# Side-chain swaps in a minibinder against a Bacteroidota DUF1987 protein

The site on this DUF1987 domain-containing protein from Bacteroidota poses a problem of mixed chemistry. Its largely helical surface sets nonpolar side chains beside charged ones, so a binder must cover the former without stranding the latter away from water. The structures, like the effect of every swap, are inferred by computation and have not been measured.

Target sequence: MEPLYIEGTDESPEIILDKSAGNFEFKGKSLPEDVKAFYNPVLEWLDGYIANPNPDTVVNFRMDYFNSASAKQIMDILTCFEKVYQKGNDVLIRWHFASDDEDMEDAGASYEGIVDLPIELIAY

Starting 75-residue minibinder: SPPLELRTPAQRRADRVERRELMIEIMRILLEFRARYGPGNEAVERLMDAAFAVIFGSEDVDEHRRVYARLRGLQ

Folding the sequences together gives this model.
Amino acid sequence: MEPLYIEGTDESPEIILDKSAGNFEFKGKSLPEDVKAFYNPVLEWLDGYIANPNPDTVVNFRMDYFNSASAKQIMDILTCFEKVYQKGNDVLIRWHFASDDEDMEDAGASYEGIVDLPIELIAY
Amino acid sequence: SPPLELRTPAQRRADRVERRELMIEIMRILLEFRARYGPGNEAVERLMDAAFAVIFGSEDVDEHRRVYARLRGLQ
């Protein structure tokens, strides 16, 4: 399947979804004007990935900020990876947060409570 | 308990943690509904929107009003 690359902007994250390279990354800020239109291609790509996933999937979230509308889309992304995990494949979410960013740490902890996925909280 | 705007910083933090934990449990129930009955139920999606506003939203009064409106299906 073709990789999905979305270039980051001041209001939307850089996204890399590359099955063959094993590279899954979300980075930057998320406050897009039309949150569903921005994330729909990502969720469509992930629906295809669920059908034939890699044996091991490591996903890096390196978010600087996101609004509540984006938070729901991120949860939907995580539930796609949860489906991969429930099929018996290995999945690890690496949630990176600046060591002085208590809100981003709390966001990662909230997702850890919401979805049944291994989530590693990584201070930098 | 005193009203939110009259609470100390420690009381506000404890209230935020409690609300977040309650909303996380509500979110897990809504995700189970989606798993059993499929996505696309508009009322369930609105409830999720409102719960996310509480989990990830601000502490101000206008934000709390917006969350309550989403829980009632208002826009």
């Amino acid at each position: 399947m073709e990789p999905l690359y979305i270039e980051g902007t001041d209001e939307s994250p850089e996204i890399i979804l590359d099955k063959s390279a094993g590279n899954f990354e979300f980075k930057g800020k998320s406050l897009p004007e039309d949150v569903k239109a921005f994330y729909n291609p990502v969720l469509e790509w992930l629906d295809g990935y669920i059908a034939n996933p890699n044996p091991d999937t490591v996903v890096n979230f390196r978010m600087d900020y996101f609004n509540s509308a984006s938070a729901k889309q991120i949860m939907d992304i995580l539930t796609c990876f949860e489906k991969v995990y429930q099929k018996g494949n290995d999945v690890l979410i690496r949630w990176h947060f600046a060591s002085d960013d208590e809100d981003m740490e709390d966001a990662g902890a909230s997702y850890e409570g919401i979805v049944d996925l291994p989530i590693e909280l990584i201070a930098y | 308990s005193p009203p939110l705007e009259l609470r100390t910083p420690a009381q506000r933090r404890a209230d935020r943690v409690e609300r977040r934990e309650l909303m996380i449990e509500i979110m897990r129930i809504l995700l189970e509904f989606r798993a059993r009955y499929g996505p696309g139920n508009e009322a369930v999606e609105r409830l999720m929107d409102a719960a996310f506003a509480v989990i990830f939203g601000s502490e101000d009064v206008d934000e709390h009003r917006r969350v309550y409106a989403r829980l009632r299906g208002l826009q």

Binder helix 1 initially lays Ile24, Met27 and Leu31 across a patch that includes target Met75 and Ile114, while its arginines pair with target Asp76, Asp106 and Asp116. Binder helix 2 surrounds target Lys72 with Glu45, Met48, Asp49 and Phe52, and places Phe56 against target Phe66 and Tyr111. Each mutant is made from the current lead, the best design so far, and compared with it.

## 1. Arg16Glu/Arg20Gly/Met48His

Should Arg16Glu/Arg20Gly/Met48His be made, recognition of the target is predicted to deteriorate. In the current lead, Arg20 forms a salt bridge with target Asp106, Arg16 grazes the same residue, and Met48 rests on target Lys72. The mutant cannot be placed reliably. Losing positive charge beside an acidic surface is a plausible cause, although the three swaps cannot be separated.

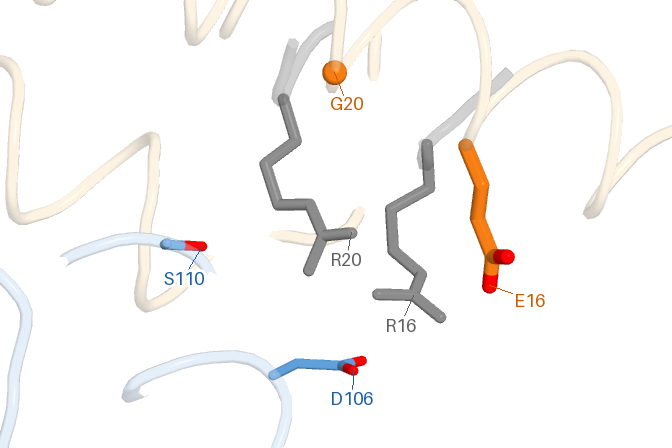
Arg20Gly and Arg16Glu are overlaid on the earlier pose near target Asp106 and Ser110, with old side chains gray, new ones orange and target residues blue. Throughout, dashed lines are the polar contacts of just the one model drawn; the text counts only contacts that most of the models share.

## 2. Arg34Lys/Asp49Lys/Phe56Met

The Arg34Lys/Asp49Lys/Phe56Met mutant's affinity is estimated to be far lower than that of the current lead. Beforehand, binder Arg34 pairs with target Asp76, binder Asp49 pairs with target Lys72, and binder Phe56 lies among target Phe66, Ala71, Ala107, Ser110 and Tyr111. No dependable arrangement emerges afterward. Repulsion between the lysines at binder 49 and target 72 may contribute, as may loss of the aromatic ring.

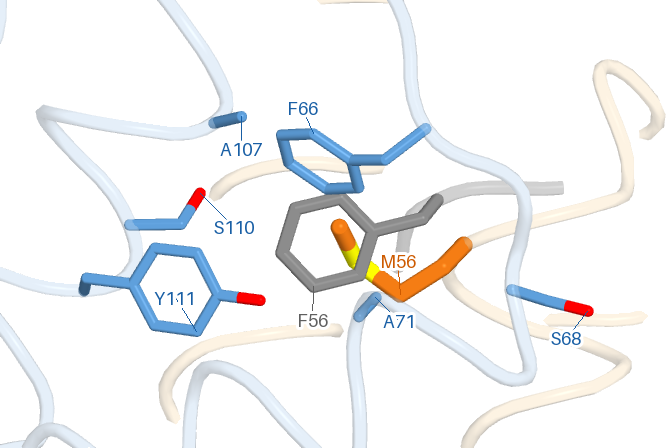
Phe56Met is shown among target Phe66, Ala71, Ala107 and Tyr111.

## 3. Met27Ile

Given Met27Ile, predicted binding rises sharply, and this mutant becomes the current lead. Methionine at this helix 1 position touches target Met75 and Ile114, whereas isoleucine touches only Ile114. Elsewhere, binder Phe56 reaches target Ser68, binder Arg28 stops packing against target Ile114, and binder Arg34 approaches the like-charged target Lys72. A branched side chain has less flexibility to lose on binding, but the contacts do not explain so large a gain.

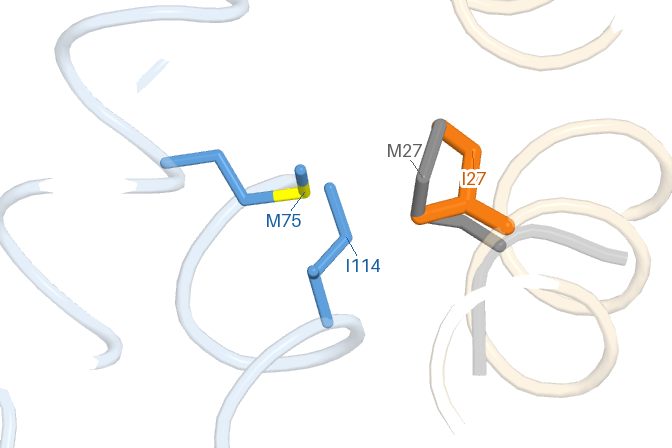
Met27Ile is shown beside target Met75 and Ile114.

## 4. Gly57Glu

The Gly57Glu mutant is a keeper, predicted to bind far better, and the swap is carried forward with Ile27. Glycine on helix 2 scarcely reaches target Ser68, but glutamate packs against it and hydrogen-bonds to both its side chain and its backbone.

The binder also shifts, giving its Arg16 salt bridges with target Glu102 and Glu105. In exchange, binder Arg28, Met48 and Phe56 lose contacts with target Asp116, Met75 and Ala107, respectively. The gain may therefore reflect both a local polar anchor and better charge pairing on the other helix.

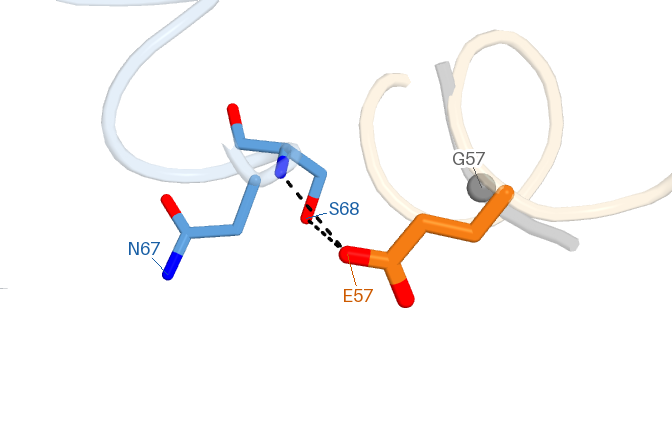
Gly57Glu is shown beside target Asn67 and Ser68.

## 5. Arg20Glu/Leu31Met/Glu57Asp

With Arg20Glu/Leu31Met/Glu57Asp, recognition is expected to deteriorate severely. Binder Arg20 lies against target Ala109 and pairs with target Asp106, while Glu20 finds no stable partner. The shorter Asp57 keeps only the side-chain hydrogen bond to target Ser68, and binder Arg16 loses its bridge to target Glu105. New contacts, including binder Met31 on target Ile114, do not compensate. An added acid facing the acidic patch is one likely liability, though it is not tested alone.

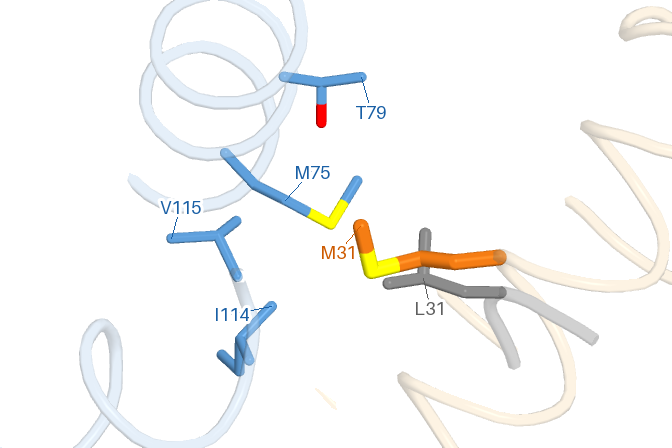
Leu31Met is shown with target Met75, Thr79, Ile114 and Val115.

## 6. Phe52Trp

The Phe52Trp mutant's estimated affinity is far below that of the current lead. Phenylalanine on helix 2 sits against target Ala71, Lys72 and Met75, and tryptophan keeps these partners while adding target Tyr111. The contacts alone do not account for the loss. The larger ring may fit poorly in a space that phenylalanine already fills.

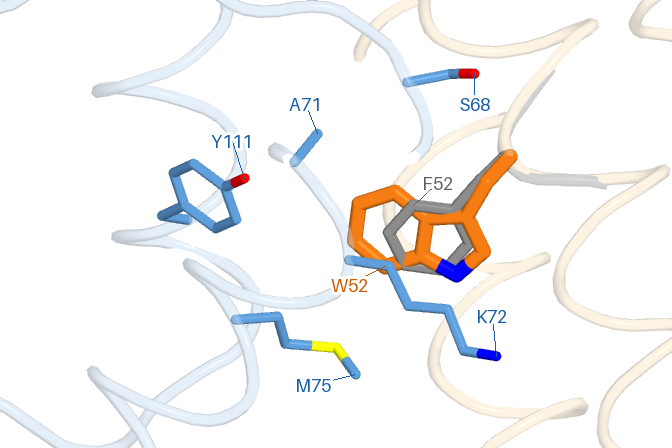
Phe52Trp is shown among target Ala71, Lys72, Met75 and Tyr111.

## 7. Leu31Phe

Given Leu31Phe, modelled binding drops. Both side chains reach from helix 1 to target Met75, but in the mutant, binder Phe52 loses its own contact with that methionine. Since both binder helices share this partner, extra bulk on one may disturb the packing of the other.

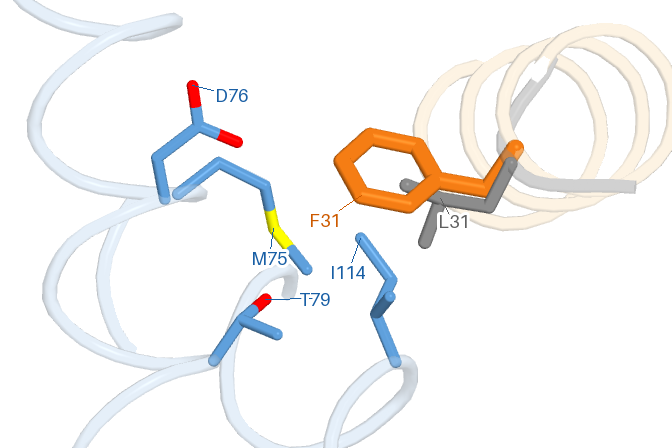
Leu31Phe is shown with target Met75, Asp76, Thr79 and Ile114.

## 8. Arg16Met/Arg20Trp/Phe52Ile

The Arg16Met/Arg20Trp/Phe52Ile mutant is dropped, as it is predicted to bind far worse. In the current lead, Arg16 forms salt bridges with target Glu102, Glu105 and Asp106, Arg20 also pairs with Asp106, and Phe52 covers target Ala71, Lys72 and Met75. The mutant's placement is too uncertain to describe. It gives up two positive charges and the flat ring at 52, and either loss could matter.

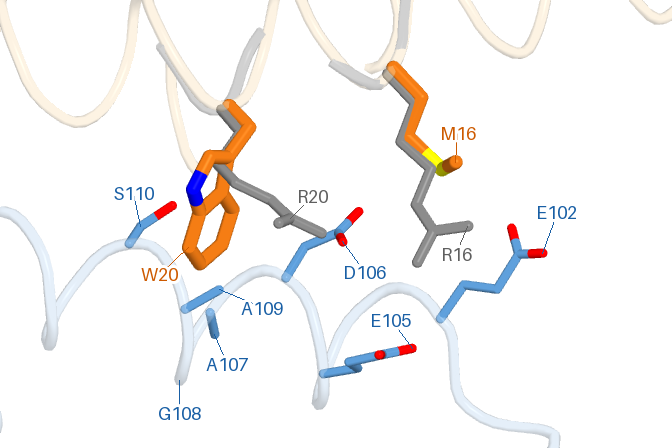
Arg20Trp and Arg16Met are overlaid on the earlier pose near target Glu102, Glu105, Asp106 and Ala109.

## 9. Arg20Val/Ile27Met/Glu57Gln

Should Arg20Val/Ile27Met/Glu57Gln be made, recognition is predicted to improve, and all three swaps pass into the current lead. Binder Val20 still touches target Asp106 but gives up the salt bridge and the contact with target Ala109. The restored Met27 reaches target Ser110 as well as Ile114. Binder Gln57 rests on target Ser68 without glutamate's hydrogen bonds, and binder Phe56 regains target Ala107.

Better packing may outweigh the lost polar bonds, but no single swap can be credited. In particular, this result does not show that methionine outperforms isoleucine at 27.

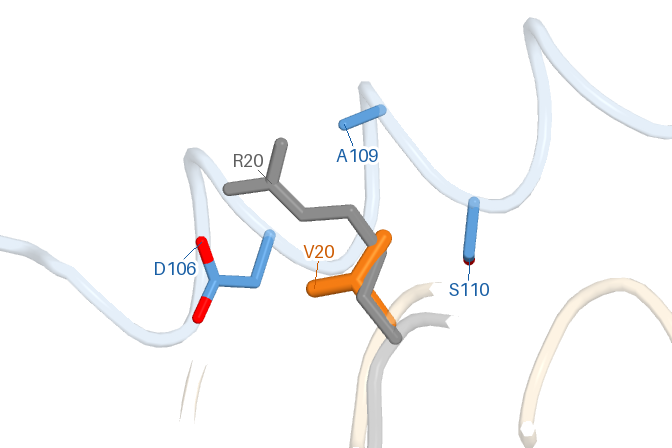
Arg20Val is shown beside target Asp106, Ala109 and Ser110.

## 10. Val20Lys/Phe52Gln/Ala53Thr

The affinity of Val20Lys/Phe52Gln/Ala53Thr is estimated to be much lower than that of the current lead. Before the swaps, binder Val20 touches target Asp106, binder Ala53 grazes target Ser68, and binder Phe52 covers target Ala71, Lys72 and Met75. The mutant yields no trustworthy complex. A polar amide on that largely nonpolar surface is a reasonable suspect, although the other swaps may contribute.

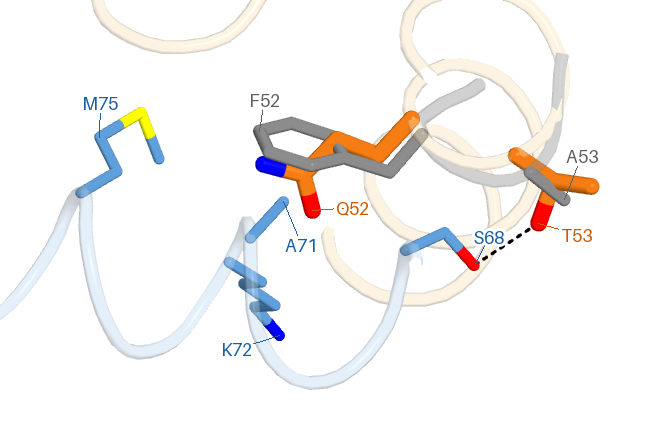
Phe52Gln and Ala53Thr are shown with target Ser68, Ala71, Lys72 and Met75.

## 11. Arg16Leu

Given Arg16Leu, computed binding drops steeply. Arginine on helix 1 forms salt bridges with target Glu102, Glu105 and Asp106, whereas leucine merely leans on Asp106. This swap isolates position 16 and suggests that the acidic cluster needs a long, positively charged partner able to engage several carboxylates at once.

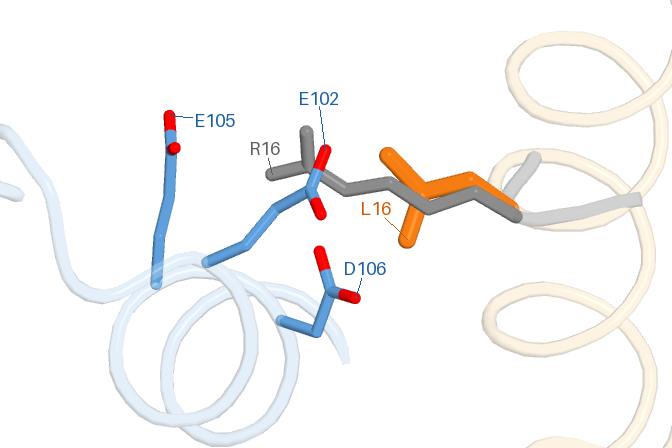
Arg16Leu is shown facing target Glu102, Glu105 and Asp106.

## 12. Met27Asn

The Met27Asn mutant is discarded, with far weaker predicted binding. Methionine lies against target Ser110 and Ile114, and asparagine retains only Ile114. Binder Ile24 also loses target Ile114, while binder Val20 gains target Ala109. Since both methionine and isoleucine serve at 27, the position probably calls for a nonpolar side chain, and a short amide would be costly to remove from water.

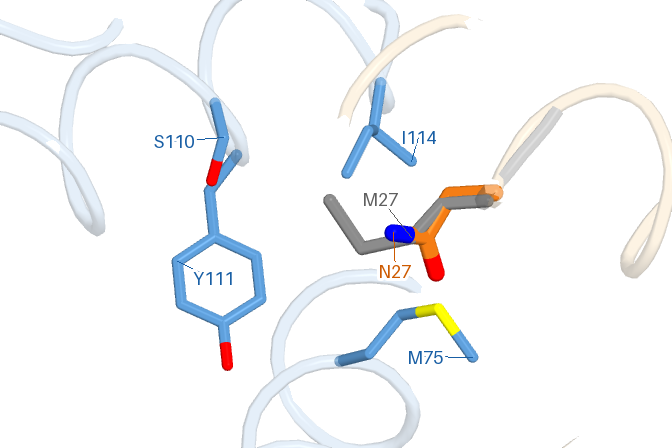
Met27Asn is shown among target Met75, Ser110, Tyr111 and Ile114.

## 13. Asp49Trp

Should Asp49Trp be made, recognition is expected to deteriorate greatly. Aspartate on helix 2 forms a salt bridge with target Lys72, and with tryptophan the binder has no well-defined position on the target. The lost charge pair, the added bulk or both could be responsible. The earlier mutant carrying Asp49Lys is also consistent with a preference for an acid here.

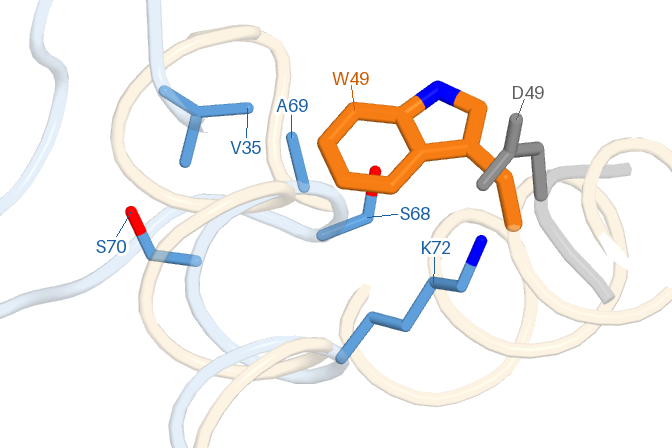
Asp49Trp is overlaid on the earlier pose near target Ser68, Ala69, Ser70 and Lys72.

## 14. Arg34His

The Arg34His mutant's affinity is estimated to be lower than that of the current lead. Arginine on helix 1 pairs with target Asp76 despite lying near the positive target Lys72. Histidine makes no lasting contact, and binder Glu45 loses its backbone hydrogen bond with Lys72. Shorter and mostly uncharged, histidine probably cannot replace the salt bridge.

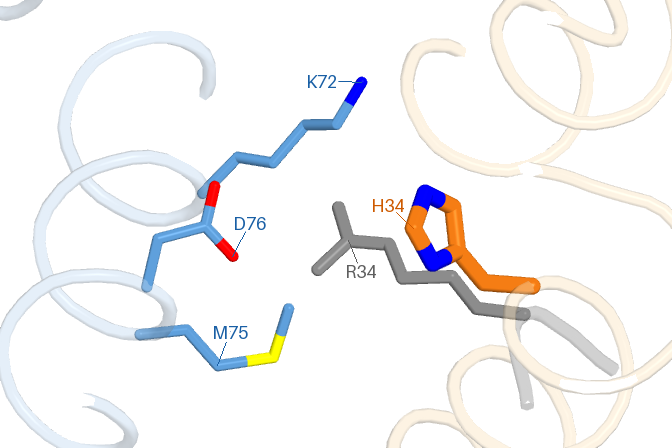
Arg34His is shown near target Lys72, Met75 and Asp76.

## 15. Met48Asp

Given Met48Asp, predicted binding falls. Methionine on helix 2 lies along target Lys72, and aspartate keeps that contact while adding a salt bridge. However, binder Glu45 loses both its salt bridge and its backbone hydrogen bond with the same lysine. The new acid appears to displace an existing partner, and added contacts from binder Met27 to target Met75 and Tyr111 do not make up the difference.

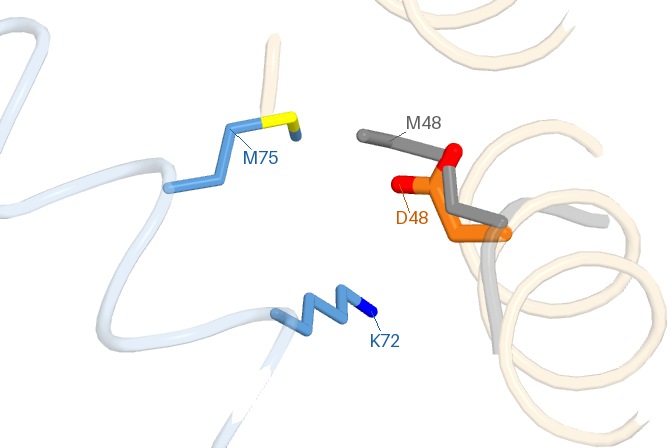
Met48Asp is shown beside target Lys72 and Met75.

## 16. Ala53Leu

The Ala53Leu mutant brings no clear gain or loss in predicted binding, so alanine stays. Either side chain only brushes target Ser68. This helix 2 position seems to lie at the edge of the interface, where extra nonpolar bulk finds little to cover.

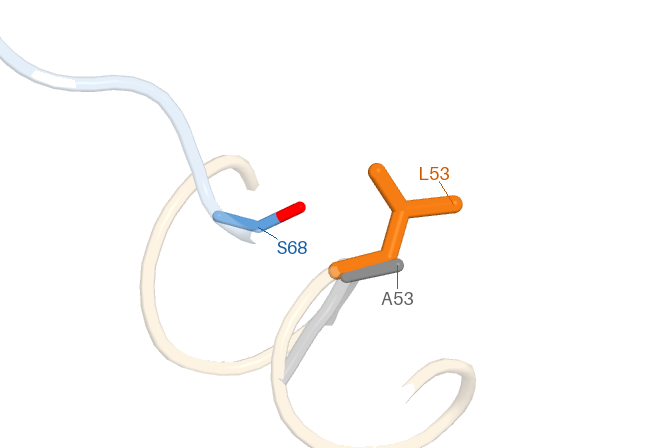
Ala53Leu is shown near target Ser68.

## 17. Met23Arg

Should Met23Arg be made, recognition is predicted to continue essentially unaltered, and the current lead keeps methionine. Both residues reach from helix 1 to rest on target Ser110, and arginine adds a hydrogen bond to it. That bond may simply replace one made with water, leaving little net benefit.

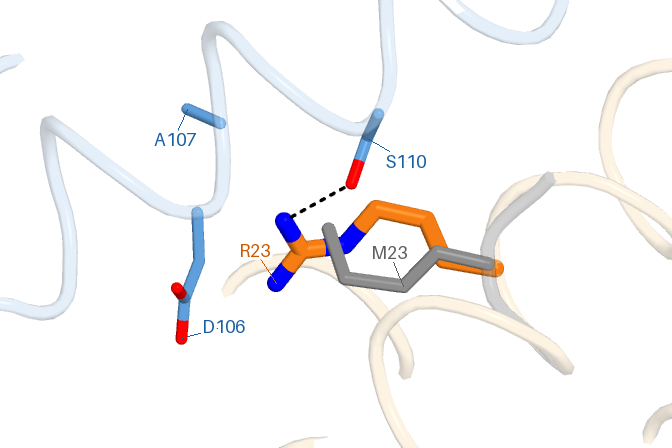
Met23Arg is shown with target Asp106, Ala107 and Ser110.

## The final design and what the target favors

The best design is mutant 9, which is predicted to bind far better than the starting design and has a confidently modelled interface. Because position 27 returns to methionine, its net change is Arg20Val/Gly57Gln.

Final sequence: SPPLELRTPAQRRADRVERVELMIEIMRILLEFRARYGPGNEAVERLMDAAFAVIFQSEDVDEHRRVYARLRGLQ

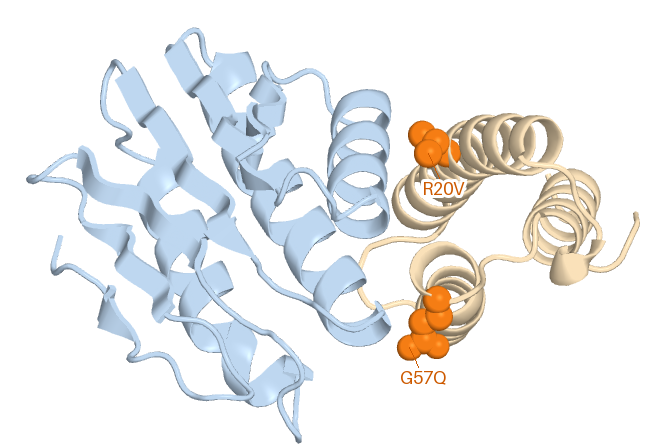
The final complex shows the target in pale blue and the binder in pale orange, with the changed side chains Val20 and Gln57 as orange spheres.

The predictions favor a closely fitted nonpolar center. On the binder, this means methionine or isoleucine at 27 against target Ile114, leucine at 31 against target Met75, and phenylalanine at 52 over target Ala71, Lys72 and Met75. Binder Ile24 and Phe56 extend this surface, although neither is tested alone.

Around the center, they favor complementary charges: binder Arg16 for target Glu102, Glu105 and Asp106, binder Arg34 for target Asp76, and binder Asp49, alongside Glu45, for target Lys72. Binder position 57 benefits from a side chain long enough to lie against target Ser68, with direct support for glutamate and support only in combination for glutamine. Position 20 can do without its salt bridge in the final context, and positions 23 and 53 tolerate the single swaps tried.

The predictions disfavor larger rings at binder positions 31 and 52, a short polar residue at 27, loss of the charged side chains at 16, 34 and 49, and a competing acid at 48. An added contact does not by itself improve predicted binding, especially when a neighboring residue loses one in return.